Engineer: The target is a DUF1476 domain-containing protein from Alphaproteobacteria.

Target sequence: MDNFNKRGKAEEAKAALSAELQFKAEARRNKRVGLWFADTVLGLSGDEQEAFASKTIEADFEESGSDDVLRFLRQQAENAGKTFDEGAVVSQMDKEYRLAIEELSQN

Starting minibinder: QEELAEAEAEDGVAVRIWGKIVLMLIDIIERRRLSDGSRRRAIRKLRIALRIYARALRRLLAQ

Analyst: All structures and binding effects here are predicted from computer-generated models, not measured.

Engineer: The first trial is I48E. The binder's Ile48, on helix 2, rests against the target's Glu20 and Phe23. Does the mutation help, hurt or make no difference?

Analyst: It is predicted to hurt badly, leaving no reliable bound model. Glutamate probably takes a greasy partner away from Phe23 while putting negative charge beside Glu20. The starting design remains the current lead.

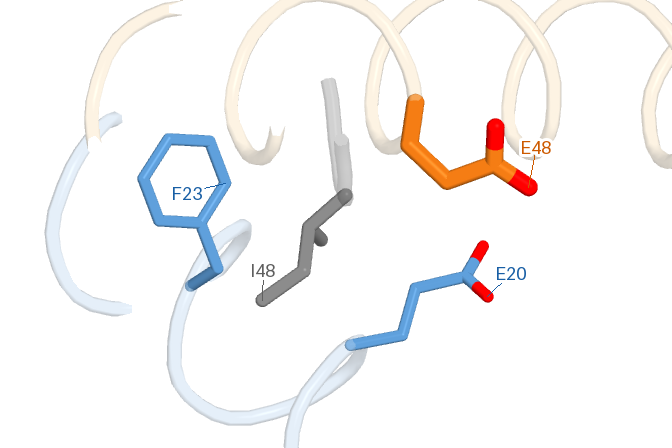
I48E overlaid on the earlier pose near target Glu20 and Phe23, with the old side chain gray, the new one orange and target residues blue. The close-ups each come from a single predicted structure, whose polar contacts are dashed; the description keeps to bonds found in a majority of the models.

Engineer: Next is L25T/R31A/K45M. On helix 1, Leu25 touches the target's Phe61, and Arg31 forms salt bridges with its Glu58 and Glu62. Lys45, on helix 2, meets target Phe23 and hydrogen-bonds to the Asp60 backbone. Does this variant bind better?

Analyst: No, far worse by prediction, with no credible placement. Nonpolar contact, salt bridges and a hydrogen bond are all at risk, so no single mutation can be blamed.

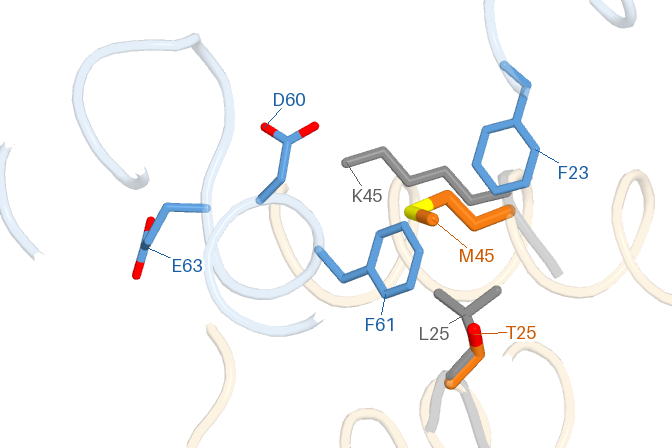
K45M and L25T overlaid on the earlier pose, with target Phe23, Asp60, Phe61 and Glu63.

Engineer: Ile21, on helix 1, touches the target's Phe23 and Phe61. Arg55, on helix 2, pairs with target Glu20 but sits near the like-charged Lys24. Tell me if I21T/R55M compromises binding.

Analyst: No, predicted binding is intact, though no better, so the current lead stays. Thr21 still reaches both rings, while Met55 makes no lasting contact. Losing an attraction and a repulsion together may roughly cancel.

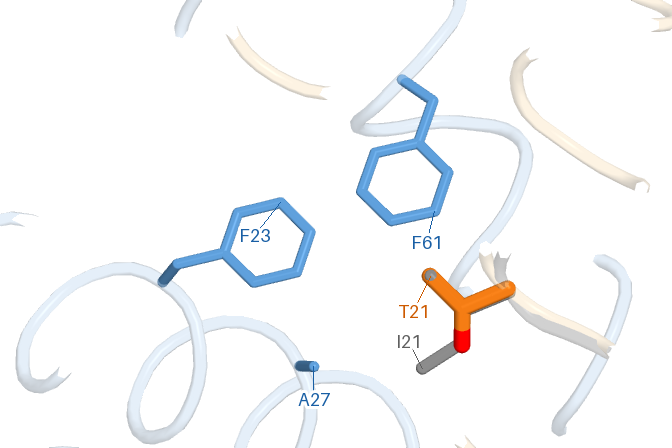
I21T with target Phe23, Ala27 and Phe61.

Engineer: The binder's Glu3 has no steady partner, while Leu25 contacts target Phe61, and Ile48 target Glu20 and Phe23. Assuming E3A/L25Y/I48D were built, would it beat the current lead?

Analyst: Probably not; it is predicted to fall far short, with no trustworthy complex. Aspartate at 48 plausibly repeats glutamate's problem, though the bulkier Tyr25 could contribute.

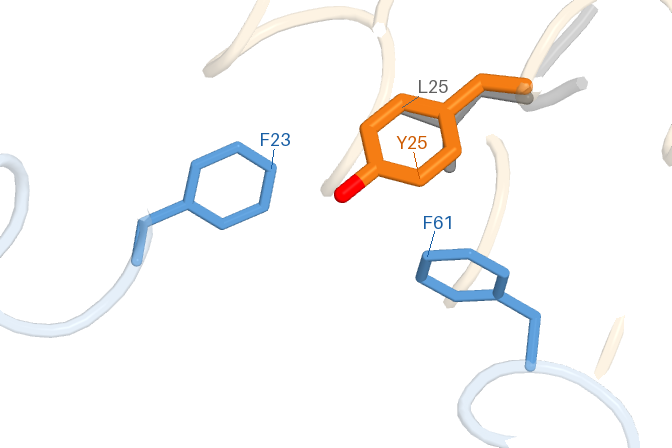
L25Y with target Phe23 and Phe61.

Engineer: R31D replaces the binder arginine that bridges the target's Glu58 and Glu62. Will the target be bound less tightly?

Analyst: Yes, less tightly in the prediction. Asp31 holds on to nothing, and a new contact between binder Lys45 and target Phe61 doesn't compensate. This acidic patch seems to prefer a positive neighbor.

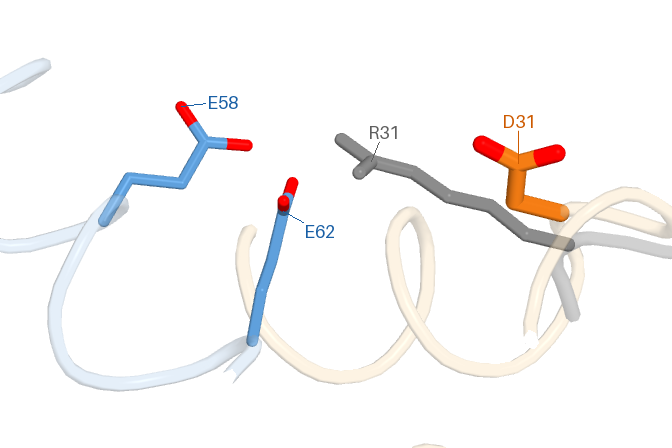
R31D with target Glu58 and Glu62.

Engineer: Binder Ala5 has no regular contact. Ile48 lies against target Glu20 and Phe23, and Ile52, a turn along, against Glu20 and Lys24. If A5V/I48S/I52L were made, would it lose grip?

Analyst: Yes, its predicted grip loosens greatly, and no convincing pose emerges. Small, polar serine may leave Phe23 poorly covered, but the mutations aren't separated.

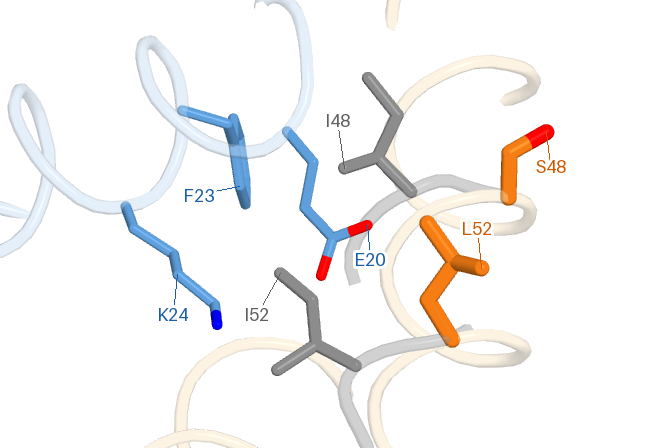
I52L and I48S overlaid on the earlier pose, with target Glu20, Phe23 and Lys24.

Engineer: Rate E10R/I48L: helps, hurts or neutral? The binder's Glu10 has no steady contact, and Ile48 again starts against target Glu20 and Phe23.

Analyst: It helps, by prediction, and becomes the current lead. Leu48 keeps both partners, and Arg10 finds none. Binder Lys45 gains target Phe61, while Ile21 loses Phe23. Leucine may fit better and favors helices, but Arg10 could also matter by making the binder more positive toward an acidic target.

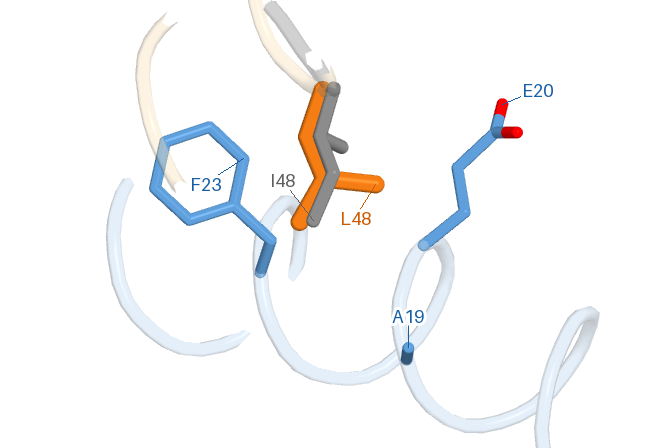
I48L with target Ala19, Glu20 and Phe23.

Engineer: In this design, Ile21 touches the target's Phe61, and Ile52 its Glu20, Phe23 and Lys24. Does the binder bind better with I21T/I52H?

Analyst: No, it is expected to bind much worse, without a dependable pose. Thr21 was tolerated in an earlier combination, so suspicion falls on histidine, whose polar ring may fit poorly where isoleucine lay.

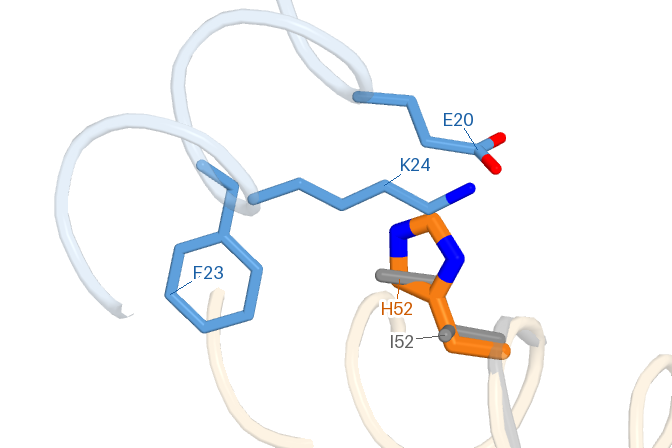
I52H overlaid on the earlier pose, with target Glu20, Phe23 and Lys24.

Engineer: Met24, on the binder's helix 1, lies along the target's Ser54, Glu58 and Phe61. Tell me if M24Q compromises binding.

Analyst: It doesn't; it strengthens predicted binding, giving a new current lead. Gln24 keeps Glu58 and Phe61 and hydrogen-bonds to both the side chain and backbone of Ser54. Glutamine has similar reach to methionine, and its amide likely suits this polar spot better. Binder Ser38 also gains a hydrogen bond to the target's Glu62 backbone.

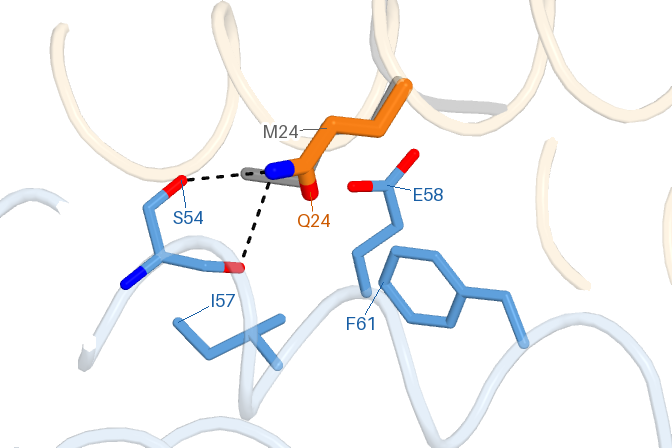
M24Q with target Ser54, Ile57, Glu58 and Phe61.

Engineer: Trp18, on helix 1, covers the target's Phe23, Lys24 and Ala27, and Arg31 is the arginine seen earlier with Glu58 and Glu62. Assuming W18Y/R31N were built, would it beat the current lead?

Analyst: Probably not; the prediction puts it far behind, with no reliable arrangement. The ring shrinks and a positive charge disappears, and either could be responsible.

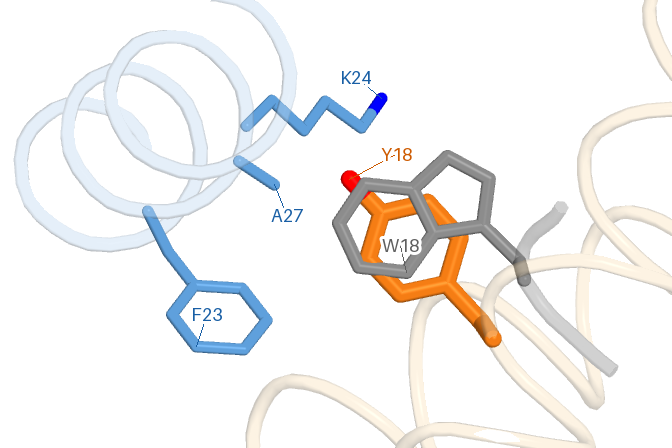
W18Y with target Phe23, Lys24 and Ala27.

Engineer: On helix 1, Ile17 touches target Lys31, and Val22 has no stable contact. Ala42, on helix 2, only grazes target Phe61. Will the target be bound less tightly after I17F/V22A/A42L?

Analyst: No, more tightly by prediction, and all three carry into the current lead. Phe17 spans the target's Ala27, Lys31 and Ile57, Leu42 settles against Phe61, and Ala22 stays uninvolved. Binder Arg32 gains a salt bridge with Glu62, while Gln24 slips off Glu58 and Phe61. The larger side chains probably bury more nonpolar surface, though the credit can't be divided.

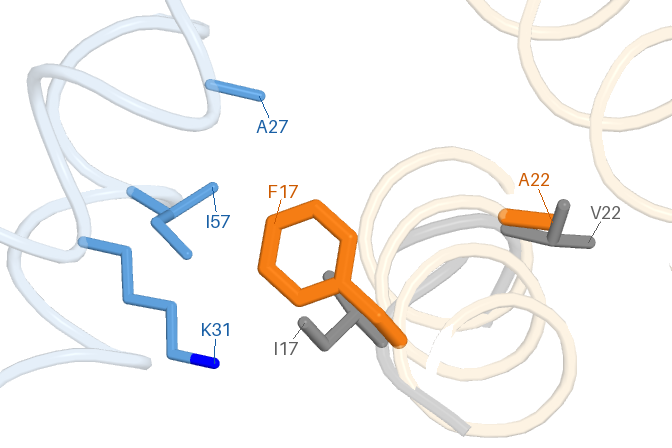
I17F and V22A with target Ala27, Lys31 and Ile57.

Engineer: Now W18Y comes alone, with Trp18 still on the target's Phe23, Lys24 and Ala27. Would this variant lose grip?

Analyst: No, its predicted grip stays about the same, and the current lead keeps tryptophan. Tyr18 loses Ala27 but holds the other two, and binder Ile52 picks up Phe23. A smaller aromatic ring seems sufficient. That points toward R31N in the earlier pair, although the surrounding design has changed.

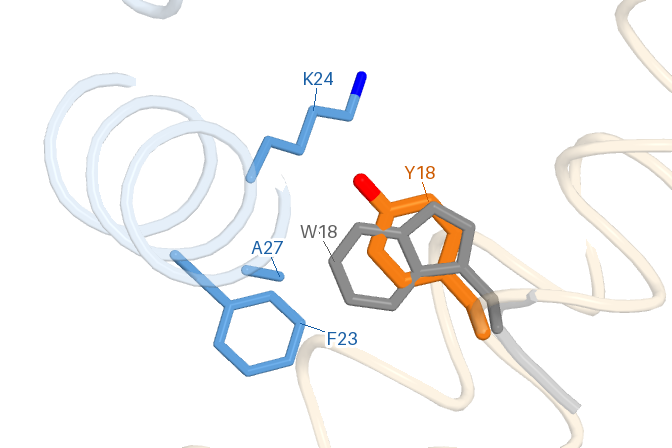
W18Y alone, with target Phe23, Lys24 and Ala27.

Engineer: Rate E2R/W18Y. The binder's Glu2 has no lasting partner, and Trp18 has the same ones as before.

Analyst: Neutral in the prediction, so neither mutation is kept. Tyr18 again contacts target Phe23 and Lys24, and Arg2 stays unengaged. Reversing this charge appears to add nothing.

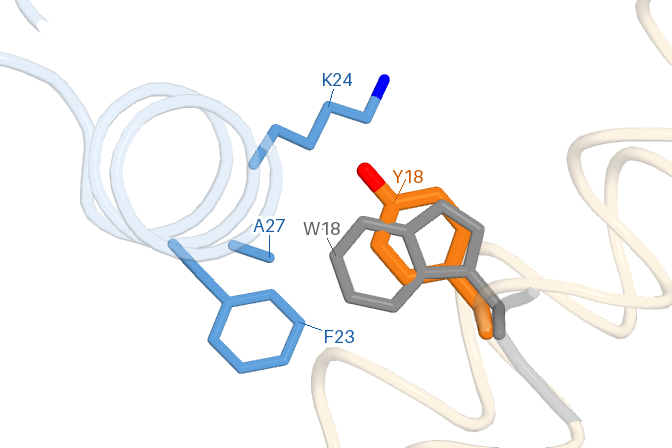
W18Y from the E2R/W18Y variant, with target Phe23, Lys24 and Ala27.

Engineer: Ile21 now meets the target's Ile57 and Phe61. On helix 2, Ser38 hydrogen-bonds to target Glu63, and Leu48 contacts Glu20 and Phe23. Does I21L/S38L/L48F bind better?

Analyst: No, far worse by prediction, with no believable complex. Leu38 cannot make serine's side-chain hydrogen bond, Phe48 may be too bulky, and Leu21 alters the shape next to Phe61. Any of these could matter.

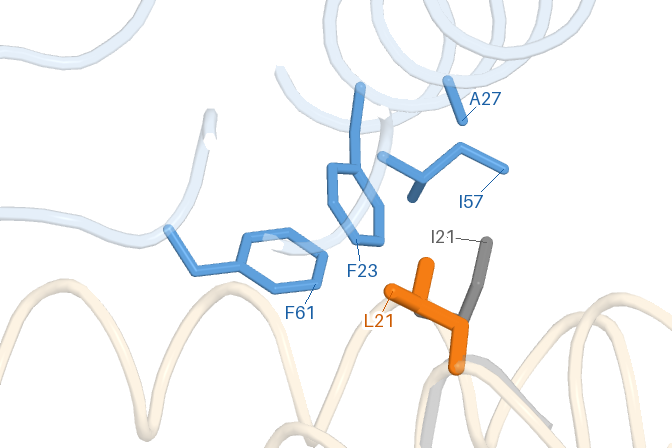
I21L overlaid on the earlier pose, with target Phe23, Ala27, Ile57 and Phe61.

Engineer: Binder Glu2 and Glu8 have no steady contacts, while Arg32, in the loop between the helices, pairs with target Glu62. Tell me if E2R/E8I/R32S compromises binding.

Analyst: Yes, predicted binding is severely compromised, and the pose becomes uncertain. Arg2 looked harmless before, so the lost salt bridge is the likeliest cause, though Ile8 isn't cleared.

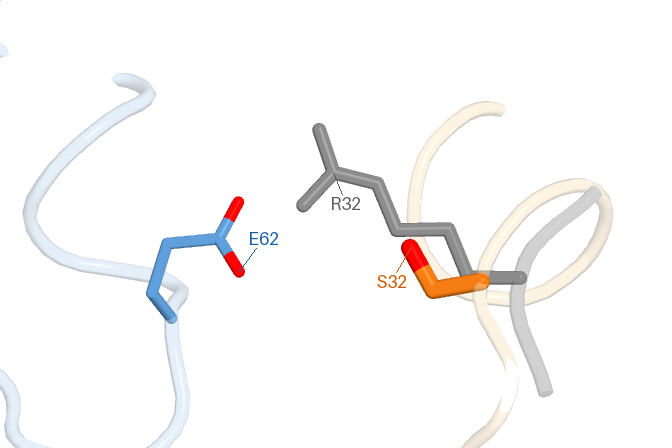
R32S overlaid on the earlier pose, with target Glu62.

Engineer: Phe17 lies across the target's Ala27, Lys31 and Ile57, Ile21 touches its Ile57 and Phe61, and Ala49, on helix 2, its Phe23. Assuming F17Y/I21V/A49V were built, would it beat the current lead?

Analyst: Probably not; it is expected to fall far short, with no secure placement. A buried hydroxyl at 17, a gap at 21 or crowding at 49 could each spoil the fit.

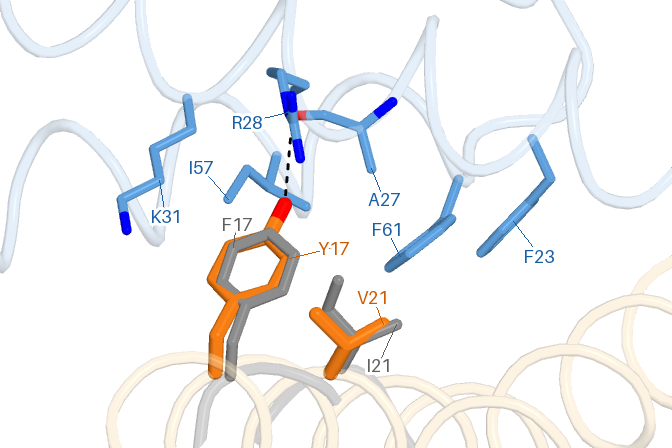
F17Y and I21V overlaid on the earlier pose, with target Phe23, Ala27, Arg28, Lys31, Ile57 and Phe61.

Engineer: Which design is best overall?

Analyst: The one carrying E10R/I17F/V22A/M24Q/A42L/I48L, which has a confidently modelled interface and is predicted to bind far better than the start.

Final sequence: QEELAEAEARDGVAVRFWGKIALQLIDIIERRRLSDGSRRRLIRKLRLALRIYARALRRLLAQ

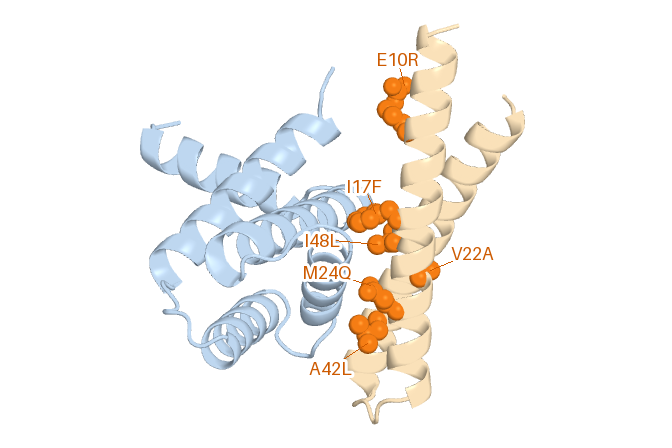
The final complex, with the target pale blue, the binder pale orange and side chains that differ from the start as orange spheres.

Engineer: What does this target want from a binder?

Analyst: The predictions favor well-fitted nonpolar cover for its Phe23 and Phe61. The binder's Trp18, Leu48, Ala49 and the hydrocarbon stem of Lys45 surround Phe23, with Ile52 alongside. Ile21, Leu25, Ile28, Leu42 and Lys45 meet Phe61, and Phe17 extends the patch to target Ala27 and Ile57. Position 18 accepts tryptophan or tyrosine, while 48 does best with a medium aliphatic side chain.

Around that core, they favor glutamine at 24 for the target's Ser54, arginines at 31 and 32 near its Glu58 and Glu62, and serine at 38 for Glu63. Arg55 appears dispensable.

The clearest thing to avoid is an acidic residue at binder position 31 or 48. Serine or phenylalanine at 48, histidine at 52 and losing Arg32 also look risky, though each appears only alongside other mutations.